The binder covered a largely hydrophobic surface on the transcriptional coactivator p15 (PC4) C-terminal domain-containing protein from Ignavibacteriota. This surface ran along one face of a helix and took in a neighboring strand and loop.

Target sequence: MSNNNKPLDTIRFGRVSVTIWENQTPEGKVYHSFTPARTYTDADGKPKSTASFGRSDLLSLAEALREAYSKSLTAKVVPELKAKKGKPKKEV

The starting design was an 86-residue minibinder that met this surface with two helices and the loop between them.

Starting sequence: SPEESARQALEFIANMARENVENFESKKEVVLLMKIFIEFAGFIDEDLKRNLESLAEEIKQVDDSDMERIKKLFKIAIDMIENFLS

Modelled complex:
């Protein structure tokens, strides 16, 4: 229906990342899902992604999922950049 | 829902822990993973959370060098999660 297949955010812990997706059921109910990935640089120096994880990645993955879940609880929160300190110009 | 998202995350972490449990070499790794299991369980079911907390305390008391016992207790935690979510 809608073009809502874009990520809300990507949480990164070293080479491990978790992408947060916002989805809707046909009834319009919003839910979030997570896509874990591991990035590496191949022999040619090109960045690559994989869904395969080893033992040494597990703690980073678990921490990234915990942070992604925490952020998904406040998924309606505007991007942090709107709350940026400094001299905000508000439409008052 | 927030509970459904927490169940997805917990299931993923437990599956990955199962695939790697025989290769863990550190009590610290296991204790940190147990903390994360407990946190997600708290958004799902209070009895599951408390049972995992009890296992985590038991793991903390095992000698750091006894990885066989640490892994055995950790497998019990993984079993508990898998049975709850099934």
């Amino acid at each position: 229906m809608s073009n809502n297949n874009k990520p809300l955010d990507t949480i990164r812990f070293g080479r491990v990342s978790v992408t947060i997706w916002e989805n809707q059921t046909p009834e319009g109910k919003v839910y979030h899902s997570f896509t874990p990935a591991r990035t590496y640089t191949d022999a040619d120096g090109k960045p690559k992604s994989t869904a395969s994880f080893g033992r040494s990645d597990l703690l980073s993955l678990a921490e990234a999922l915990r942070e992604a879940y925490s952020k998904s609880l406040t998924a309606k929160v505007v991007p942090e950049l709107k709350a940026k300190k400094g001299k905000p110009k508000k439409e008052v | 829902s927030p509970e459904e998202s927490a169940r997805q995350a917990l299931e993923f972490i437990a599956n990955m822990a199962r695939e790697n449990v025989e290769n863990f070499e550190s009590k610290k790794e296991v204790v940190l993973l147990m903390k994360i299991f407990i946190e997600f369980a708290g958004f799902i079911d209070e009895d599951l959370k408390r049972n995992l907390e009890s296992l985590a305390e038991e793991i903390k008391q095992v000698d750091d060098s006894d990885m066989e016992r640490i892994k055995k207790l950790f497998k019990i935690a993984i079993d508990m999660i898998e049975n709850f979510l099934s």

All structures and binding effects here were computed, and none was tested by experiment. Each mutant carried one substitution in the binder and was compared with the parent, the best design up to that point.

## Mutant 1: S5P

Ser5, early in the binder's first helix, hydrogen-bonded to the backbone of target His32 and lay against Phe34 and Tyr69. S5P was predicted to weaken binding. The mutant could not be placed reliably on the target. Proline lacks serine's hydroxyl and constrains the backbone, and either difference may have mattered.

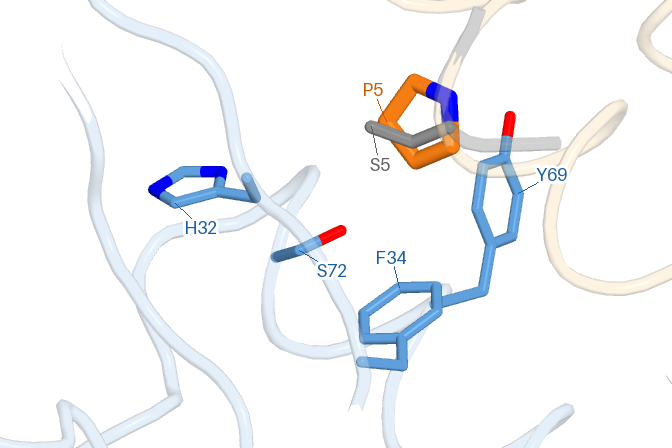
S5P near target His32, Phe34 and Tyr69, with the old side chain in gray, the new one in orange and target residues in blue. Each close-up shows one of several predicted models, with close polar atoms joined by dashes; only those that persist from model to model count as bonds in the text.

## Mutant 2: E29I

Glu29, in the binder's second helix, formed a salt bridge with target Arg55 and touched Leu59. Against the target, E29I made for a far worse predicted binder. No dependable pose emerged. Isoleucine cannot pair with arginine's positive charge, so the lost salt bridge was the likely cause.

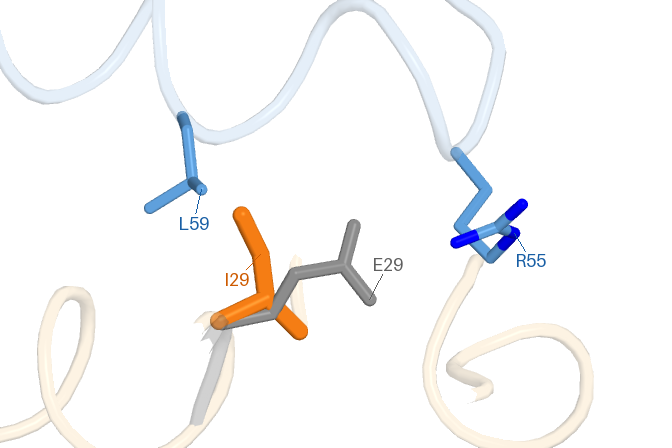
E29I, overlaid on the parent's pose, with target Arg55 and Leu59.

## Mutant 3: F43I

Phe43, farther along the binder's second helix, rested on target Tyr69 and Leu73. With F43I applied, the modeled association weakened. The binding position became uncertain, but a shorter, branched side chain plausibly covered these residues less well than a flat ring.

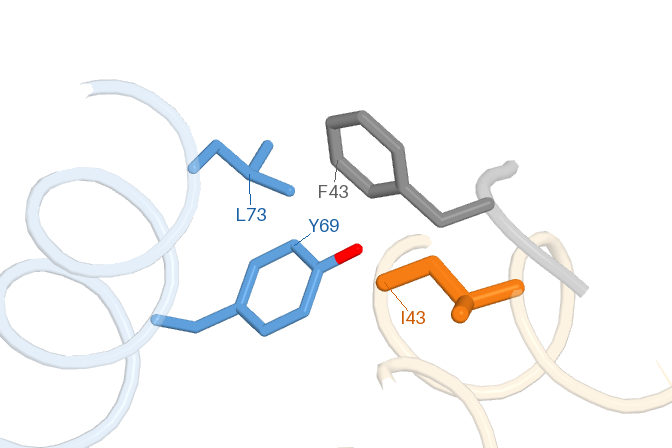
F43I beside target Tyr69 and Leu73.

## Mutant 4: I13F

Ile13, in the binder's first helix, sat against Ala62 and Leu65 on the target helix. Due to I13F, the predicted interaction was severely undermined. The model gave no trustworthy arrangement of the two chains. A rigid ring may have been too bulky where the helices came close together.

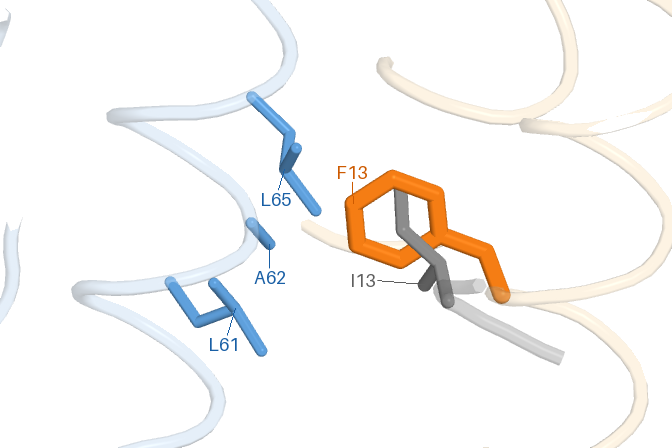
I13F with target Leu61, Ala62 and Leu65.

## Mutant 5: F12I

The binder's Phe12, also in the first helix, contacted target Pro36 and Leu61. F12I was predicted to strengthen binding greatly, and this mutant became the parent.

Ile12 kept Pro36 and traded Leu61 for Phe34 and Leu65. The binder's Ile13 switched from target Leu65 to Leu61, its Asn20 gained Gly54, and its Glu29 lost Leu59. The compact side chain probably let the helix settle more snugly between the target's strand and helix.

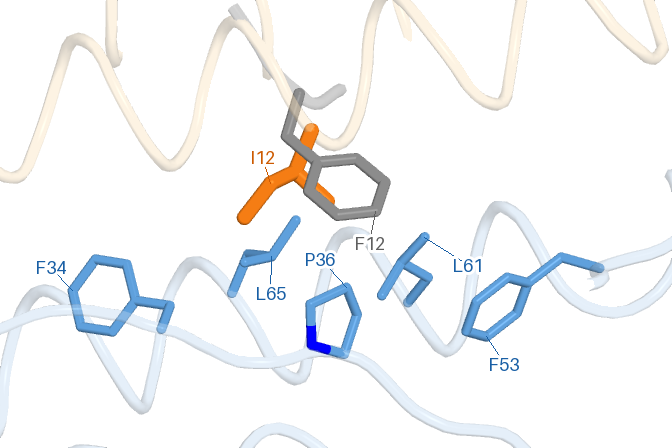
F12I among target Phe34, Pro36, Leu61 and Leu65.

## Mutant 6: A9S

Ala9 of the binder's first helix lay against target Phe34. A9S made for a much poorer binder in the prediction. Ser9 only grazed target Phe34 and Leu65, although the binder's Ile13 regained Leu65. A hydroxyl in these nonpolar surroundings would probably give up water without finding a replacement partner.

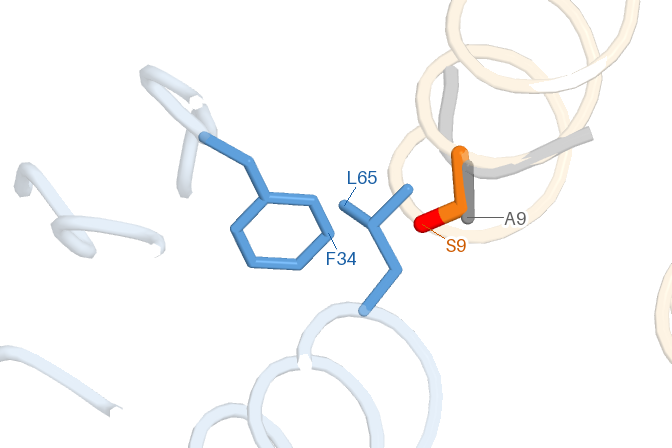
A9S next to target Phe34 and Leu65.

## Mutant 7: L33E

Leu33, in the binder's second helix, covered target Leu58 and Leu59. When L33E was applied, the computed hold on the target loosened.

Glu33 retained only Leu58. Elsewhere, the binder's Pro2 lost its backbone hydrogen bond to target Tyr69, and its Phe40 lost contact with the same tyrosine. New contacts from the first helix, including a hydrogen bond to target Ser72, did not compensate. A charge against the leucines was probably costly.

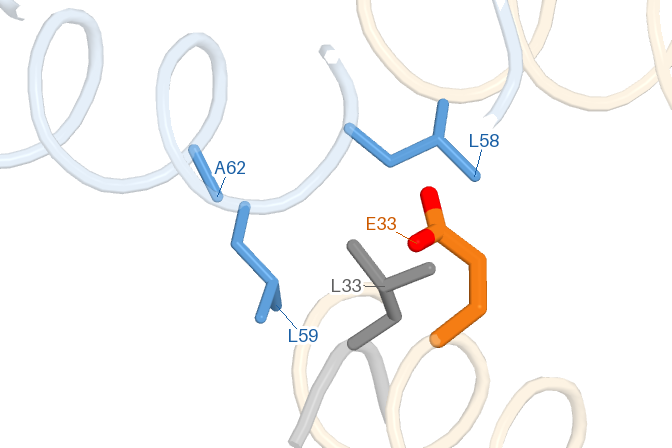
L33E facing target Leu58, Leu59 and Ala62.

## Mutant 8: F24R

Phe24, in the binder's connecting loop, leaned on target Arg55 and Leu58. F24R badly undermined the modeled interaction. Arg24 made a backbone hydrogen bond to Arg55 but lost the ring's packing. The binder's Asn20 and Asn23 also lost packing here, while its Glu25 gained some. Removing a hydrophobic cover and placing a positive charge beside Arg55 likely both hurt.

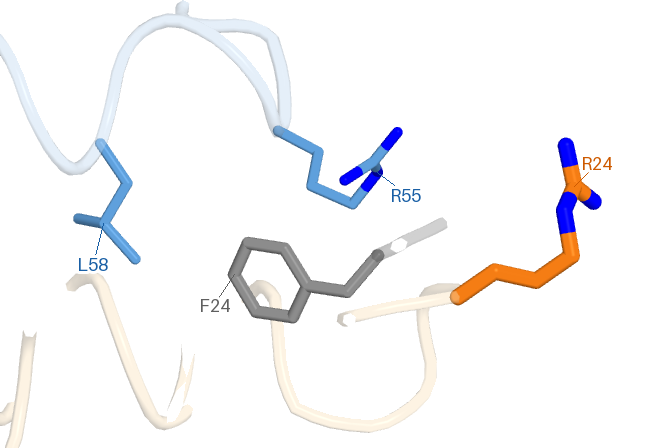
F24R with target Arg55 and Leu58.

## Mutant 9: A6Y

Ala6, near the start of the binder's first helix, touched target Tyr69. A6Y was predicted to weaken binding sharply. The mutant's placement was too uncertain to read contacts from, but a second large ring may simply not have fitted there.

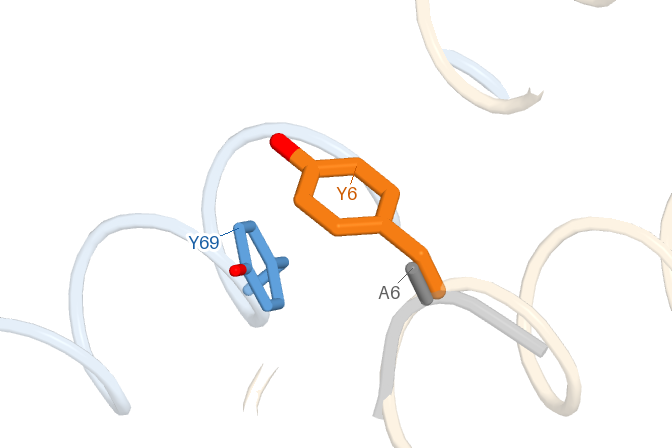
A6Y beside target Tyr69.

## Mutant 10: E29R

In the current parent, the binder's Glu29 both packed against target Arg55 and formed a salt bridge with it. E29R made for a far weaker predicted binder. Arg29 hydrogen-bonded to the backbone of Arg55, but the salt bridge was gone, as was packing from the binder's Asn23. Together with E29I, this suggested that the negative charge itself was important.

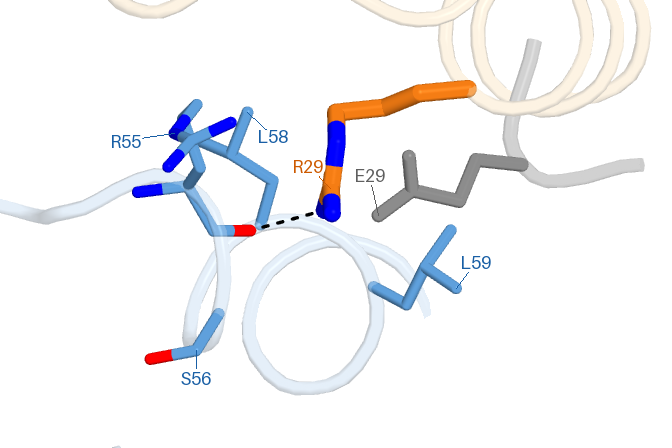
E29R near target Arg55, Ser56, Leu58 and Leu59.

## Mutant 11: I13L

The binder's Ile13 now contacted target Leu61 and Ala62. With I13L applied, the modeled association tightened, and the substitution was carried forward alongside F12I.

Leu13 touched the same two residues, and the binder's Gln8 gained packing on target Phe34, so the contacts explained little. Leucine favors helices more than isoleucine does, and may have offered a better shape without the bulk of phenylalanine.

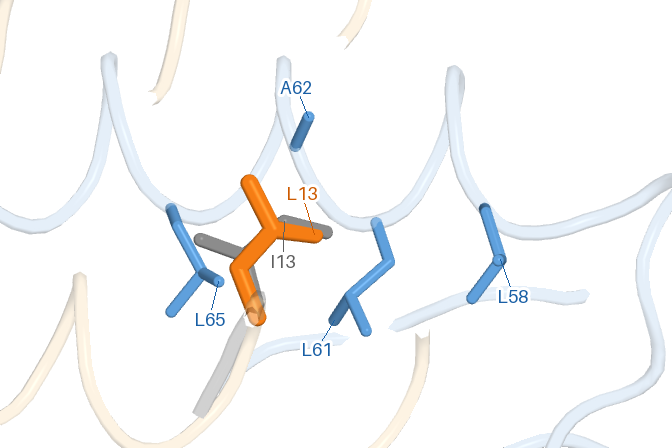
I13L with target Leu58, Leu61, Ala62 and Leu65.

## Mutant 12: L32G

Leu32, in the binder's second helix, rested against target Leu59. L32G left the predicted interaction essentially undisturbed, and the parent was retained. Gly32 hardly reached Leu59. The contact was probably peripheral, with the binder's Leu33 still covering that residue.

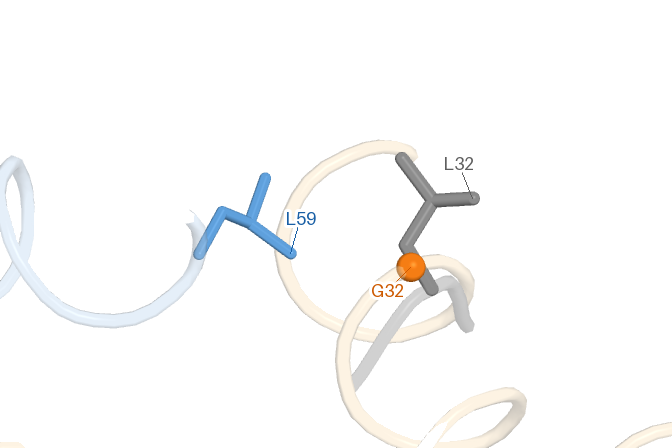
L32G next to target Leu59.

## Mutant 13: I12M

The binder's Ile12 lay against target Pro36 and Leu65 in this parent. I12M was expected to weaken binding.

Met12 kept both contacts and added Phe34. However, the binder's Gln8 lost its hydrogen bond to target His32 and its packing on Phe34, and Ala9 came away from Leu65. Binder Ser5 and Leu13 picked up His32 and Leu65, respectively. Like the original phenylalanine, methionine reaches farther than isoleucine and may have seated the helix less well.

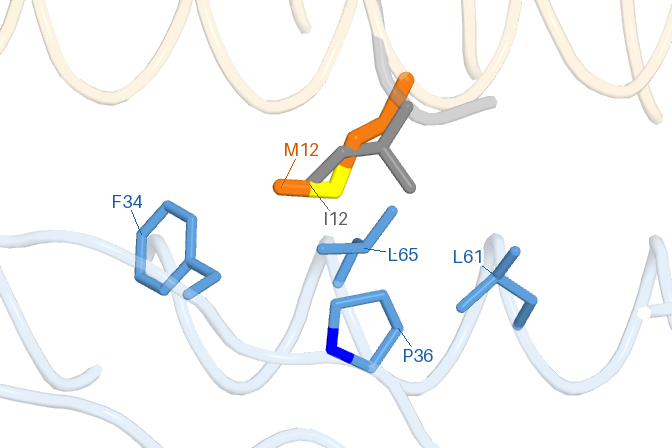
I12M among target Phe34, Pro36, Leu61 and Leu65.

## Mutant 14: E25K

Glu25, in the binder's loop, only brushed target Arg55. E25K made for a virtually unchanged binder in the model and was not kept. Lys25 was just as marginal a contact. Unlike position 29, this position was apparently too loosely engaged for its charge to matter.

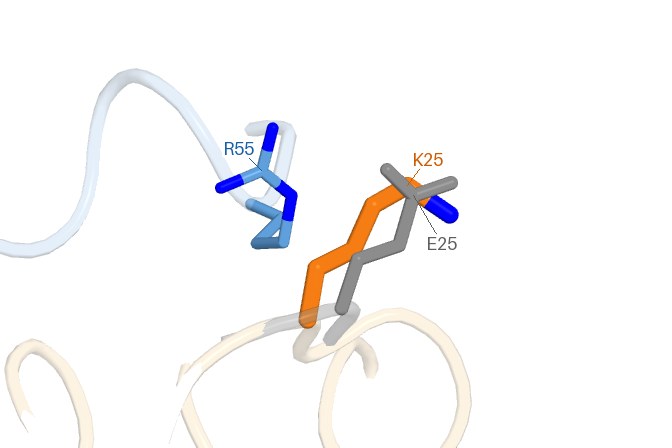
E25K near target Arg55.

## Mutant 15: M16T

Met16, in the binder's first helix, contacted target Phe53 and Leu61. When M16T was applied, predicted binding stayed about the same, and the parent stood. Thr16 kept both contacts and added Leu58, which the binder's Phe24 lost, while its Leu13 gained target Leu65. Methionine's length seemed to be unnecessary.

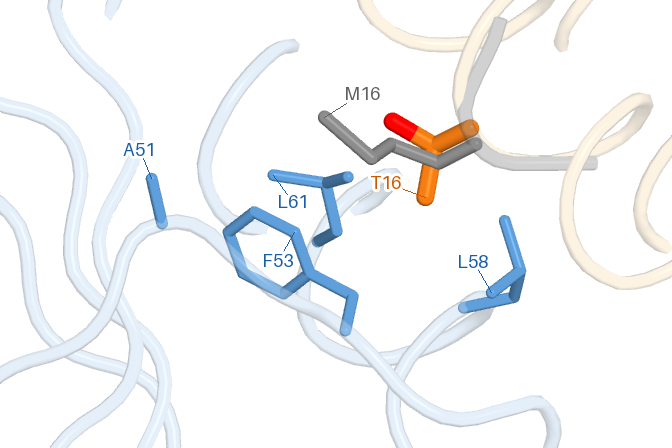
M16T with target Ala51, Phe53, Leu58 and Leu61.

## Mutant 16: Q8E

Gln8, in the binder's first helix, hydrogen-bonded to the backbone of target His32 and Phe34 and packed on Ser33 and Phe34. Due to Q8E, the computed interaction was undermined.

Glu8 kept the packing and the bond to Phe34 but lost the bond to His32. Glutamine's amide can both donate and accept hydrogen bonds, whereas charged glutamate only accepts, which probably suited the strand's backbone less well.

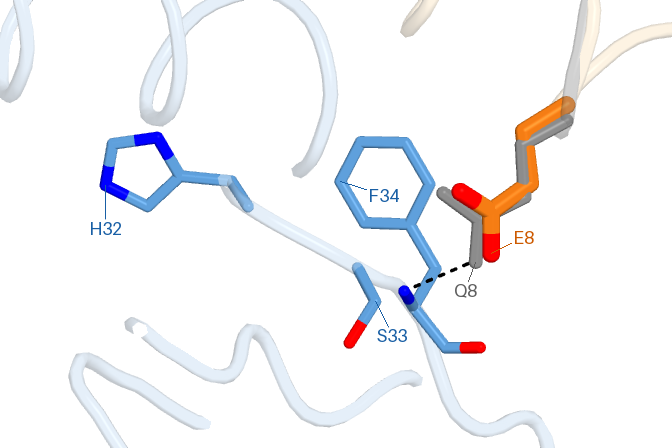
Q8E alongside target His32, Ser33 and Phe34.

## Mutant 17: F24N

The binder's loop residue Phe24 still lay on target Arg55 and Leu58. F24N was predicted to reduce binding. Asn24 made only a backbone hydrogen bond to Arg55, while the binder's Asn23 lost its own such bond and Glu29 lost its packing there. Since a neutral replacement also did harm, the ring's packing appeared valuable regardless of charge.

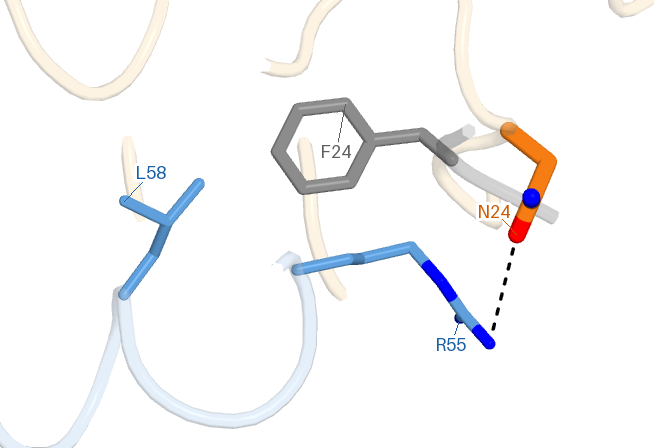
F24N with target Arg55 and Leu58.

## Mutant 18: M16A

The binder's Met16 remained against target Phe53 and Leu61. M16A made for a better predicted binder and was kept.

Ala16 touched only Phe53. The binder's Ile12 took up target Leu61, and its Gln8 lost packing on Phe34. Alanine may have eased crowding while supporting the helix. Threonine, also smaller than methionine but poorer at forming helices, had brought no gain.

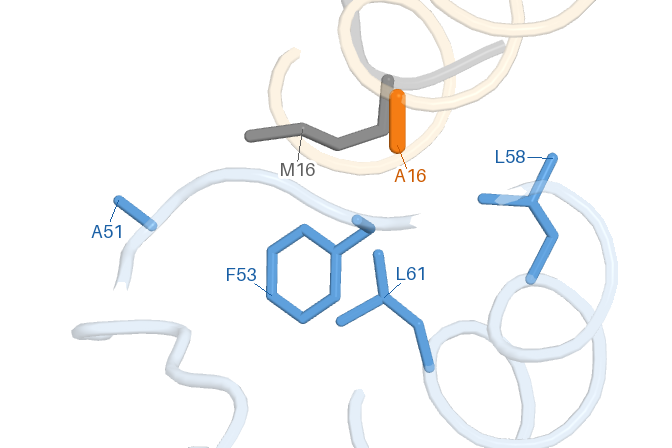
M16A with target Ala51, Phe53, Leu58 and Leu61.

## What the target wanted

The best design combined F12I, I13L and M16A. It was predicted to bind far better than the starting design, with a confidently modeled interface.

Final sequence: SPEESARQALEILANAARENVENFESKKEVVLLMKIFIEFAGFIDEDLKRNLESLAEEIKQVDDSDMERIKKLFKIAIDMIENFLS

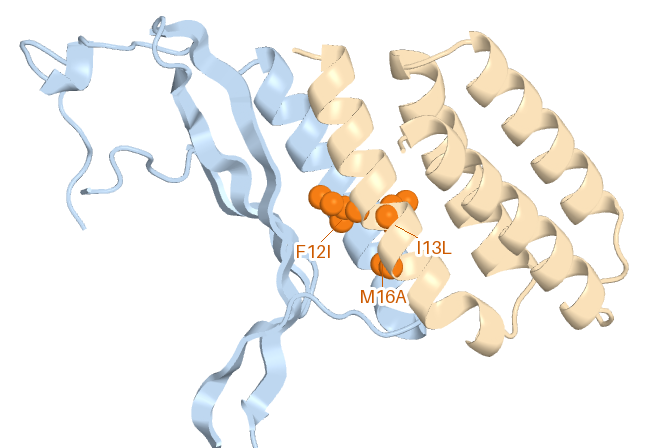
The final complex, with the target in pale blue, the binder in pale orange and the side chains that differ from the start as orange spheres.

The predictions favored modest nonpolar side chains along the binder's first helix. Isoleucine suited position 12 against target Pro36, Leu61 and Leu65, leucine suited position 13 against Leu61 and Ala62, and alanine suited position 16 against Phe53. Alanine was also preferred to tyrosine at 6 and to serine at 9. At the target's strand, the models favored glutamine at binder position 8 for its backbone hydrogen bonds, and serine over proline at 5.

Beyond the first helix, they favored Phe24 over target Arg55 and Leu58, Glu29 paired with Arg55, Leu33 on Leu58 and Leu59, and Phe43 on Tyr69. Binder positions 25 and 32 each tolerated the one substitution tried. The binder's Asn20, Ile36, Glu39 and Phe40 also made contacts, including a salt bridge from Glu39 to target Arg66, but were never varied.

The changes to avoid, according to the predictions, were aromatic rings at binder positions 6, 12 and 13, polar or charged groups at 9, 24 and 33, and loss of the negative charge at 29.